The target was a YHS domain protein from an Anaerolineales bacterium.

Target sequence: MSQLNLANNLAVHGYDVVAYFDNTPKVGDPVLSVEHGGAVYYFANADNKQRFEANPAQFVPAYGGWCAYAMSEGKQFDIDPRSFKIVNGRLHLFYDGVGGRTIDFWNESEVDRIKKAEAVWQNN

Starting nanobody, numbered sequentially along the chain: QVQLQESGGGLVQPGGSLRLSCAASGDVDSIFVMGWYRQSPGKQRELVATIFFPGRTYHVYSVKGRFTISRENAKNAWYLQMNSLKPEDTGVYYCHAFIVRRPASWGQGTQVTVSS

Predicted structure:
Amino acid sequence: MSQLNLANNLAVHGYDVVAYFDNTPKVGDPVLSVEHGGAVYYFANADNKQRFEANPAQFVPAYGGWCAYAMSEGKQFDIDPRSFKIVNGRLHLFYDGVGGRTIDFWNESEVDRIKKAEAVWQNN
Amino acid sequence: QVQLQESGGGLVQPGGSLRLSCAASGDVDSIFVMGWYRQSPGKQRELVATIFFPGRTYHVYSVKGRFTISRENAKNAWYLQMNSLKPEDTGVYYCHAFIVRRPASWGQGTQVTVSS
């Protein structure tokens, strides 16, 4: 069973996973929540909550919400919810902190990184 | 938990070299990013260098070209090679492991003193 990146069952540090597809990360409201796949998701507004409910698979983050670069190296590591990229229609999240931004490392060789991360995630 | 122990500090003259070591034990497979920090007297602790698994490194400007962070996979050990040392490099050096959703541990530190 794949392990998700959750804090007290909360996904993505409480950011609205739908909002990323409008290219604007937004903090979700705890009163607008959905439980899906063992995770709790918060939404910034009722419309986004409804969009998620209609098709959760479209909006859940890739690789369980772990850093995509770290996943490509076989590691599970937390992310900065403001560091993101939509890749092949899926939300990808990245570490952004002390020493660097893993989205930059990812972008240097994205095609190969996707292949590696997919392989690691499928073998969980 | 990850436990960290620094070693290799000492007194050295300007222009000299030292190699600091950081030994990690416990849940070492959870480590993705390691860093070296230093704290000079009367100043805040500051980042010196980081290393991301499997080997990408970053060095702050003031030490770039003089210091090198590295790791030895087989020993769960990380190093800071410090060359061309200057008096302003004097301070206590700490290693720090970045761990998912838990407070990171710091070692006790190792003193580096650069003085003629």
């Amino acid at each position: 069973m794949s392990q998700l990146n959750l804090a007290n069952n909360l996904a993505v540090h409480g950011y609205d996973v739908v909002a990323y597809f409008d290219n604007t990360p937004k903090v979700g409201d705890p009163v607008l929540s959905v439980e899906h796949g063992g995770a709790v998701y918060y939404f910034a507004n009722a419309d986004n909550k409804q969009r998620f409910e209609a098709n959760p698979a479209q909006f859940v983050p890739a690789y369980g919400g772990w850093c995509a670069y770290a996943m490509s190296e076989g590691k599970q590591f937390d992310i900065d919810p403001r560091s993101f990229k939509i890749v092949n229609g899926r939300l990808h999240l990245f570490y952004d902190g002390v020493g660097g931004r893993t989205i930059d490392f990812w972008n240097e060789s994205e095609v190969d990184r996707i292949k590696k991360a997919e392989a690691v995630w499928q073998n969980n | 938990q990850v436990q960290l122990q620094e070693s290799g500090g000492g007194l050295v003259q300007p222009g000299g070299s030292l190699r600091l070591s950081c030994a990690a034990s416990g849940d070492v497979d959870s480590i993705f990013v390691m860093g070296w920090y230093r704290q000079s007297p009367g100043k805040q602790r500051e980042l010196v260098a980081t290393i991301f698994f499997p080997g990408r490194t970053y060095h702050v400007y003031s030490v770039k070209g003089r210091f090198t962070i590295s790791r030895e996979n087989a020993k769960n050990a990380w190093y800071l090679q410090m060359n061309s040392l200057k008096p302003e490099d004097t301070g206590v050096y700490y290693c720090h492991a970045f761990i998912v959703r838990r407070p990171a541990s710091w070692g006790q530190g190792t003193q580096v003193t650069v003085s003629s």

All structures and changes in binding described here were predicted by computation, not measured.

## Variant 1: CDR2 and CDR3

F53L+Y58E+V100Y replaced binder residues that packed on target E73 and K75 (F53), G99 (Y58), and W66 and F77 (V100). The variant ranked far lower than the starting design. With no reliable pose, no single mutation could be blamed.

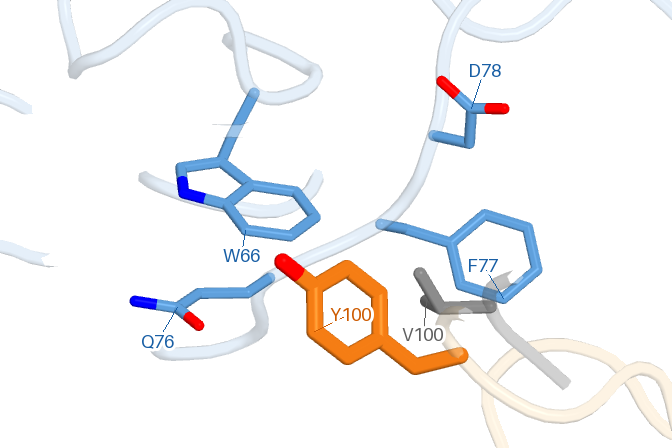
V100Y, overlaid on the earlier pose, by target W66, F77 and D78, with the old side chain gray, the new orange and the target blue. Each close-up shows one of several predicted models, with close polar atoms joined by dashes; a bond that most other predictions lack is treated as absent in the text.

## Variant 2: position 52

F52L changed a CDR2 ring that lay against target Y95, G99, G100, T102 and F105. It ranked higher and became the working design. Leucine traded G100 for Y69, binder F32 and V33 reached target Y95, and binder L47 and Y58 lost their contacts. A smaller hydrophobic side chain probably let CDR1 settle closer.

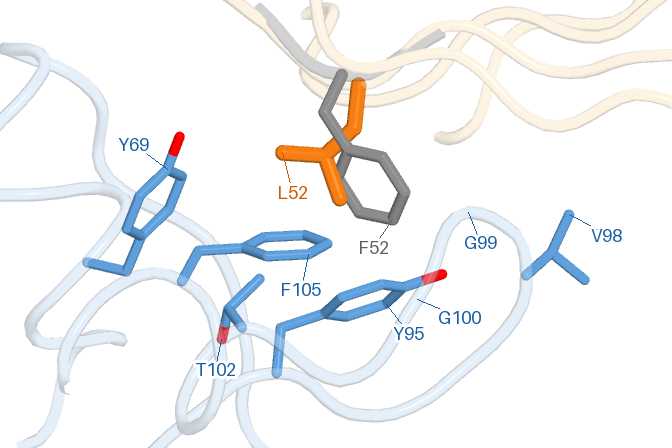
F52L among target Y69, Y95, G99, T102 and F105.

## Variant 3: positions 53 and 101

F53K+R101W replaced the ring on target E73 and K75, and a CDR3 arginine that hydrogen-bonded to target N5 and the L6 backbone and formed a salt bridge with D78. The pair ranked far lower. Its placement was uncertain, leaving the cause open.

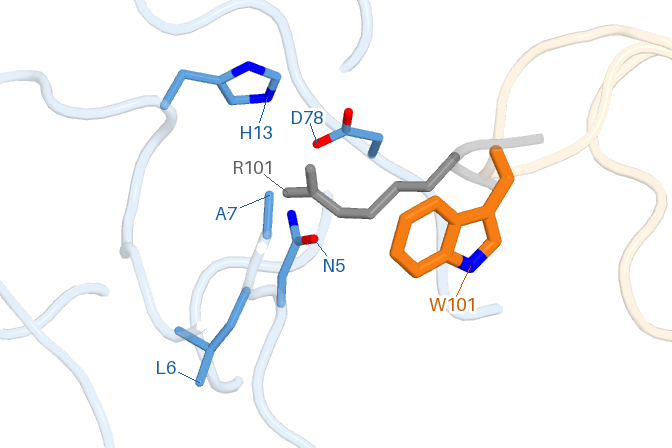
R101W, overlaid on the earlier pose, near target N5, L6 and D78.

## Variant 4: all three loops

S30N+F53W+R56S+R101K altered F53 and R101 again, along with S30, which grazed target F77, and R56, which packed on target F105 and paired with E108. The ranking fell steeply, and no dependable pose emerged to explain it.

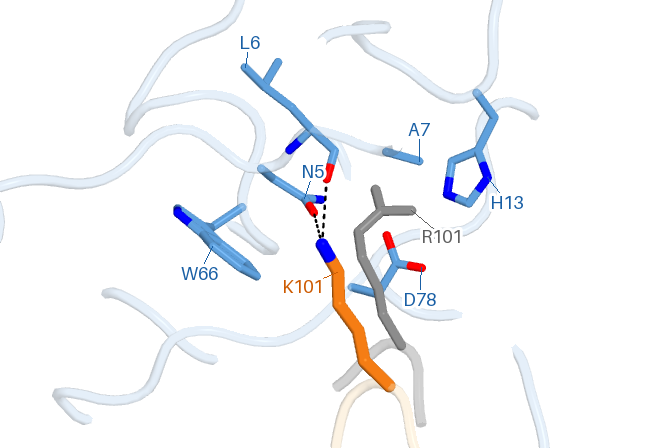
R101K near target N5, L6 and D78.

## Variant 5: position 53

F53D put a carboxylate in place of the ring on target E73 and K75. This mutation alone ranked far lower and left no trustworthy pose. Aspartate probably gave up nonpolar packing while bringing a negative charge near E73.

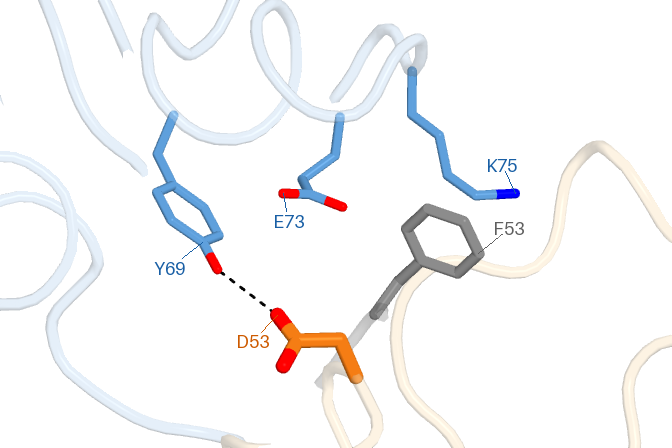
F53D beside target Y69, E73 and K75.

## Variant 6: all three loops

D29E+L52A+F53Y+F98D changed D29, which made a backbone hydrogen bond to target K75, the packing residues L52 and F53, and F98, which rested on target V98. The result ranked far lower, without a settled pose. Lost hydrophobic surface may have contributed.

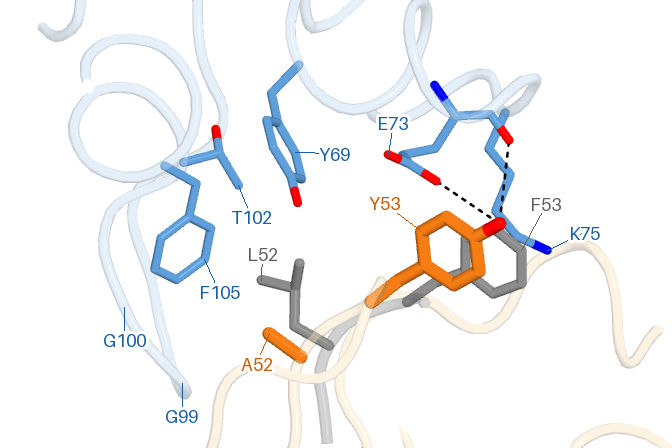
L52A and F53Y near target Y69, E73, K75 and F105.

## Variant 7: CDR2 and CDR3

P54W+R56F+V100L+R101K replaced P54, on target E73, V100, on target W66 and F77, and the arginines paired with target E108 and D78. It ranked well below the working design. The complex was too uncertain to separate the effects.

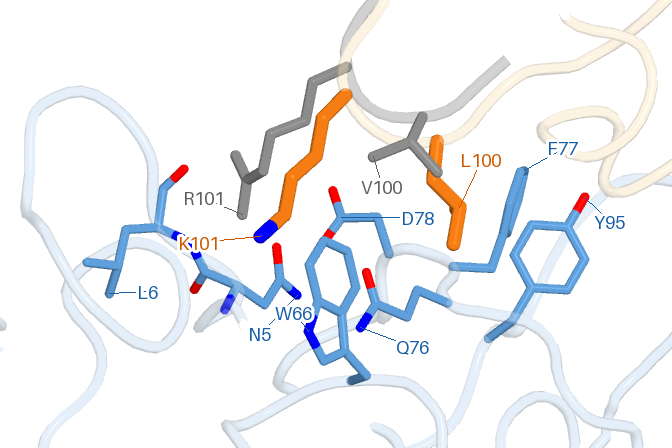
R101K and V100L, overlaid on the earlier pose, near target W66, F77 and D78.

## Variant 8: positions 33 and 101

V33M+R101F enlarged a CDR1 residue on target Y95 and removed the arginine bonded to target N5, L6 and D78. The ranking barely moved, and neither mutation was kept. M33 spread over target F77, Y95 and V98, and F101 touched L6, but binder F32 and L52 left Y95. Gains and losses may have cancelled.

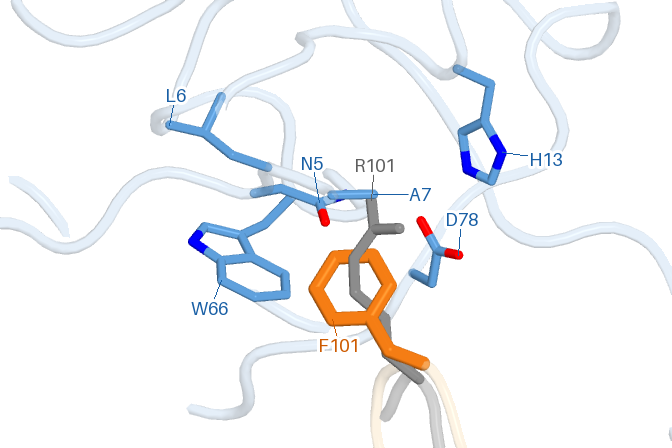
R101F near target N5, L6 and D78.

## Variant 9: position 53

F53L, now alone, exchanged the ring on target E73 and K75 for a branched side chain. It ranked lower. Leucine held only E73, and neighboring binder F32 lost target Y69, K75 and T102. The ring apparently helped seat CDR1 as well as making its own contacts.

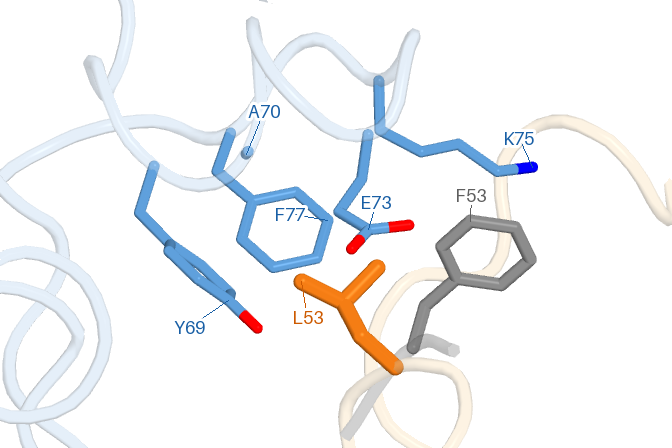
F53L beside target Y69, E73 and K75.

## Variant 10: position 101

R101F by itself removed the hydrogen bonds to target N5 and L6 and the salt bridge to D78. It ranked about level with the working design and was not retained. Phenylalanine packed on target W66 instead. Polar bonds compete with water, so they may have been worth no more than this packing.

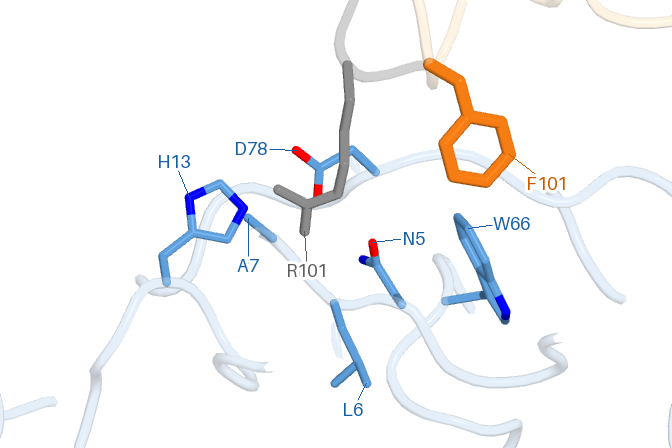
R101F near target L6, W66 and D78.

## Variant 11: CDR1 and CDR2

I31Q+V33W+T50L+R56K changed I31, which brushed target K75, V33 on target Y95, T50 on target V98, and R56, the partner of target E108. Together they ranked far lower. Crowding at binder positions 33 and 50 was plausible, but no credible pose was available to confirm it.

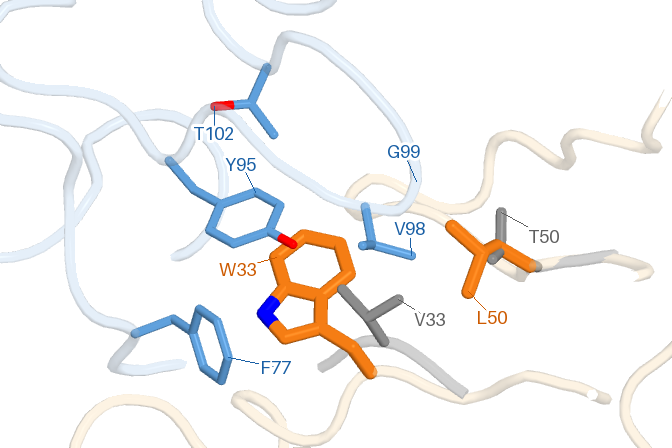
V33W and T50L, overlaid on the earlier pose, near target Y95 and V98.

## Variant 12: all three loops

V33T+L52F+V100N+A104S altered V33 and L52, both on target Y95, V100, on target W66 and F77, and A104, which had no stable contact. This variant ranked much lower. N100 hydrogen-bonded to the backbone of target Q76 and D78, but T33 lost contact and binder F32 left target Y69, A70 and K75. Restoring F52 may have contributed, given variant 2.

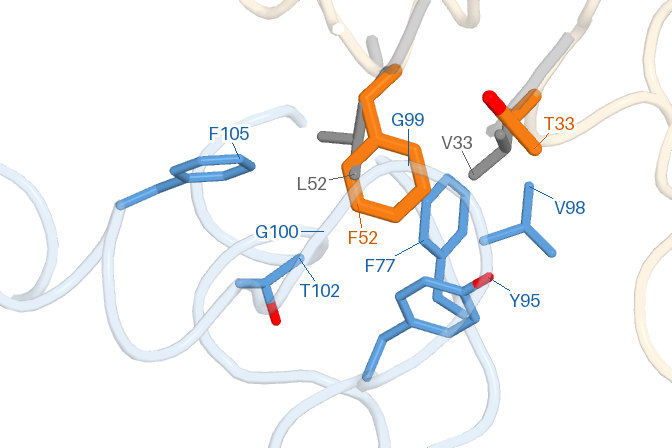
L52F and V33T near target F77, Y95 and F105.

## Variant 13: positions 100 and 104

V100N+A104Q revisited the valine on target W66 and F77 and the alanine without a steady partner. The pair ranked higher and became the working design. N100 kept F77 and hydrogen-bonded to the target D78 backbone, while Q104 made no lasting contact. An amide satisfying a backbone group was the likelier benefit, although neither mutation was tested alone.

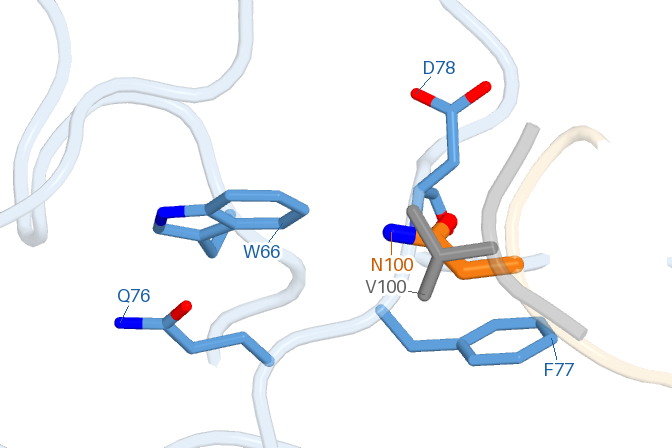
V100N beside target W66, F77 and D78.

## Variant 14: CDR1 and CDR2

S30N+F32I+P54D changed S30, at the edge of target F77, F32, spread across target Y69, A70, K75, F77, Y95 and T102, and P54, on target E73. Ranking higher, this became the new working design. N30 stayed peripheral, I32 kept only F77 and Y95, and D54 hydrogen-bonded to Y69. Binder F53 gained target Y69, A70 and F77, while binder D29 lost its bond to target K75. The smaller residue 32 may have freed room for F53, though the contributions were not isolated.

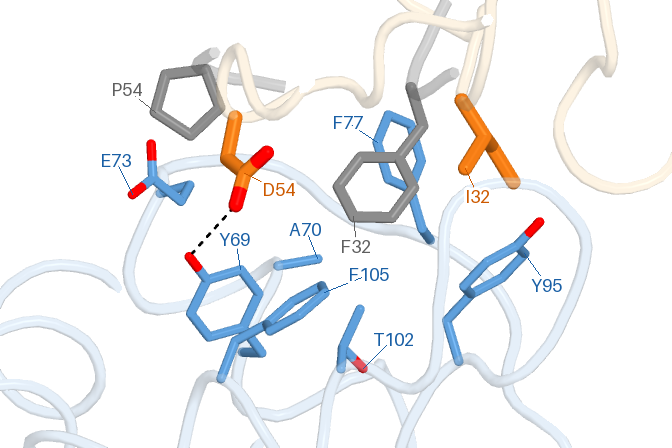
F32I and P54D near target Y69, E73, F77 and Y95.

## Variant 15: position 53

F53Y added a hydroxyl to the ring now packed on target Y69, A70, E73, F77 and T102. The variant ranked lower. Tyrosine hydrogen-bonded to the A70 backbone and gained K75, but lost T102. The new bond perhaps failed to repay the cost of stripping water from the hydroxyl.

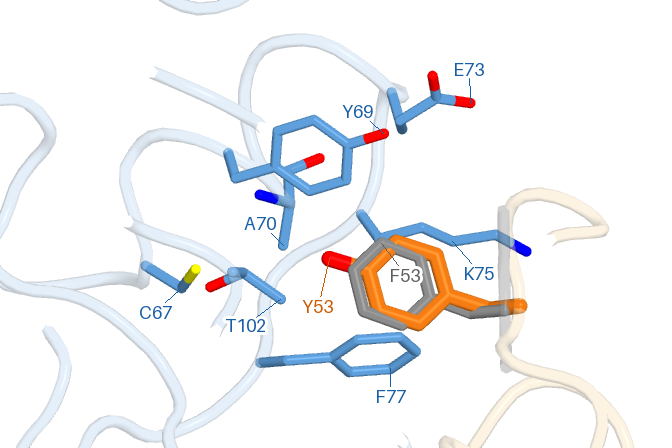
F53Y among target Y69, A70, E73, K75 and F77.

## Variant 16: all three loops

I32L+D54I+F98L+R101Q replaced I32, on target F77 and Y95, D54, bonded to target Y69, F98, by now without steady contact, and R101, bonded to target N5 and D78. A far lower ranking followed. L32 kept the same partners and L98 skimmed target Y95, but I54 lost the hydrogen bond, Q101 disengaged, and binder F53 left target Y69 and T102. Since R101 had been replaceable earlier, disruption around Y69 seemed the likelier cause.

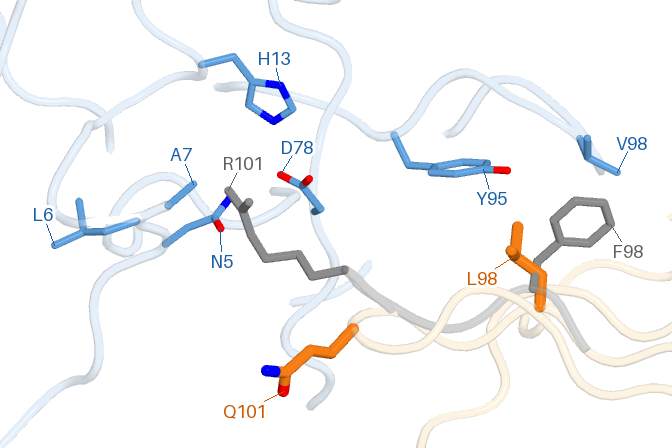
R101Q and F98L near target N5, D78, Y95 and V98.

## Variant 17: position 34

M34I changed a CDR1 residue with no persistent target contact. The ranking was essentially unchanged, and methionine stayed. Isoleucine made no steady contact either, which probably explained the indifference.

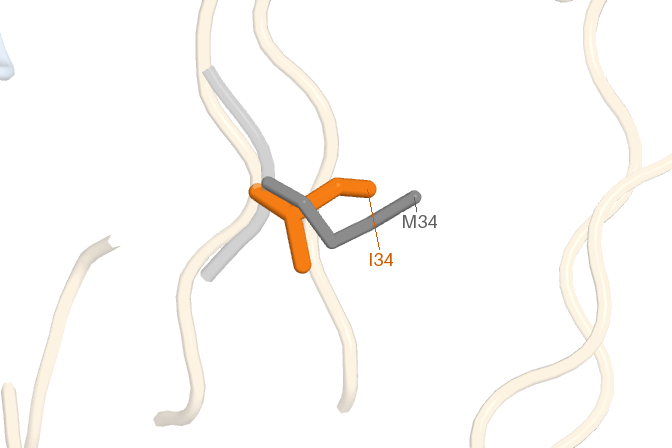
M34I, with no target residue close enough to be drawn.

## Variant 18: CDR1 and CDR3

V33A+F98A+I99L+P103R shrank V33, then on target V98 and G99, and changed CDR3 residues that lacked stable contacts. It ranked higher and was carried forward. Binder A33, A98 and T50 all packed on target V98, while L99 and R103 stayed unengaged. Binder R101 regained the target L6 backbone but lost its salt bridge to D78. Smaller side chains may have let V98 nestle closer, though no mutation could be credited individually.

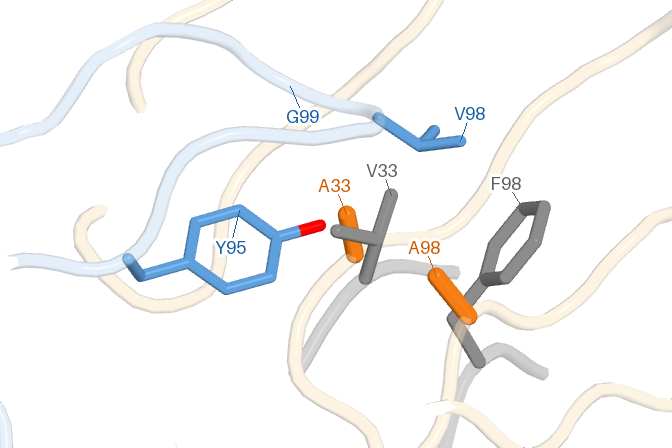
V33A and F98A near target Y95, V98 and G99.

## What the target asks of a binder

Variant 18 was the best design overall. It ranked far higher than the start and had a confidently predicted interface.

Final sequence: QVQLQESGGGLVQPGGSLRLSCAASGDVDNIIAMGWYRQSPGKQRELVATILFDGRTYHVYSVKGRFTISRENAKNAWYLQMNSLKPEDTGVYYCHAALNRRRQSWGQGTQVTVSS

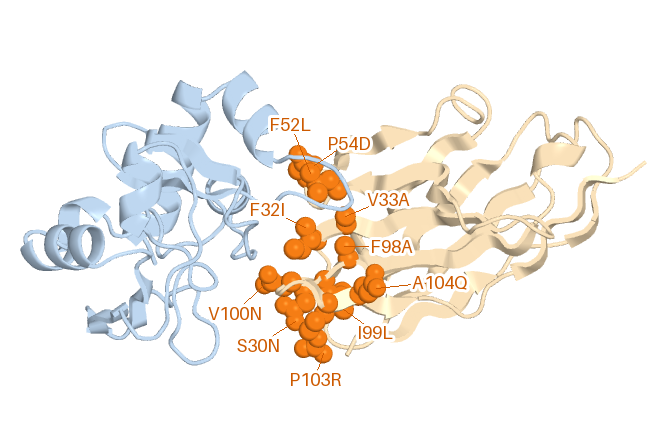
The final complex, target pale blue and binder pale orange, with side chains that differ from the start as orange spheres.

The predictions favored phenylalanine at binder position 53, against target Y69, A70, E73, K75 and F77, and leucine over phenylalanine at 52, by target G99 and F105. These were the preferences established by single mutations.

Combined mutations supported compact hydrophobic residues nearby: binder I32 on target F77 and Y95, and binder A33 and A98 around target V98. They also supported short hydrogen-bonding side chains, with binder D54 meeting target Y69 and binder N100 meeting the backbone of target Q76 and D78. Binder R56 kept its salt bridge to target E108 despite the nearby positive charge of target R113; every variant replacing it ranked far lower, but all carried other mutations. Binder position 101 tolerated either arginine or phenylalanine.

The predictions argued most clearly against disturbing F53, especially with a negative charge, and suggested avoiding extra bulk at position 52. They favored a close fit over added polar bonds alone, since neither the hydrogen bond of Y53 nor the salt bridge of R101 ensured stronger predicted binding.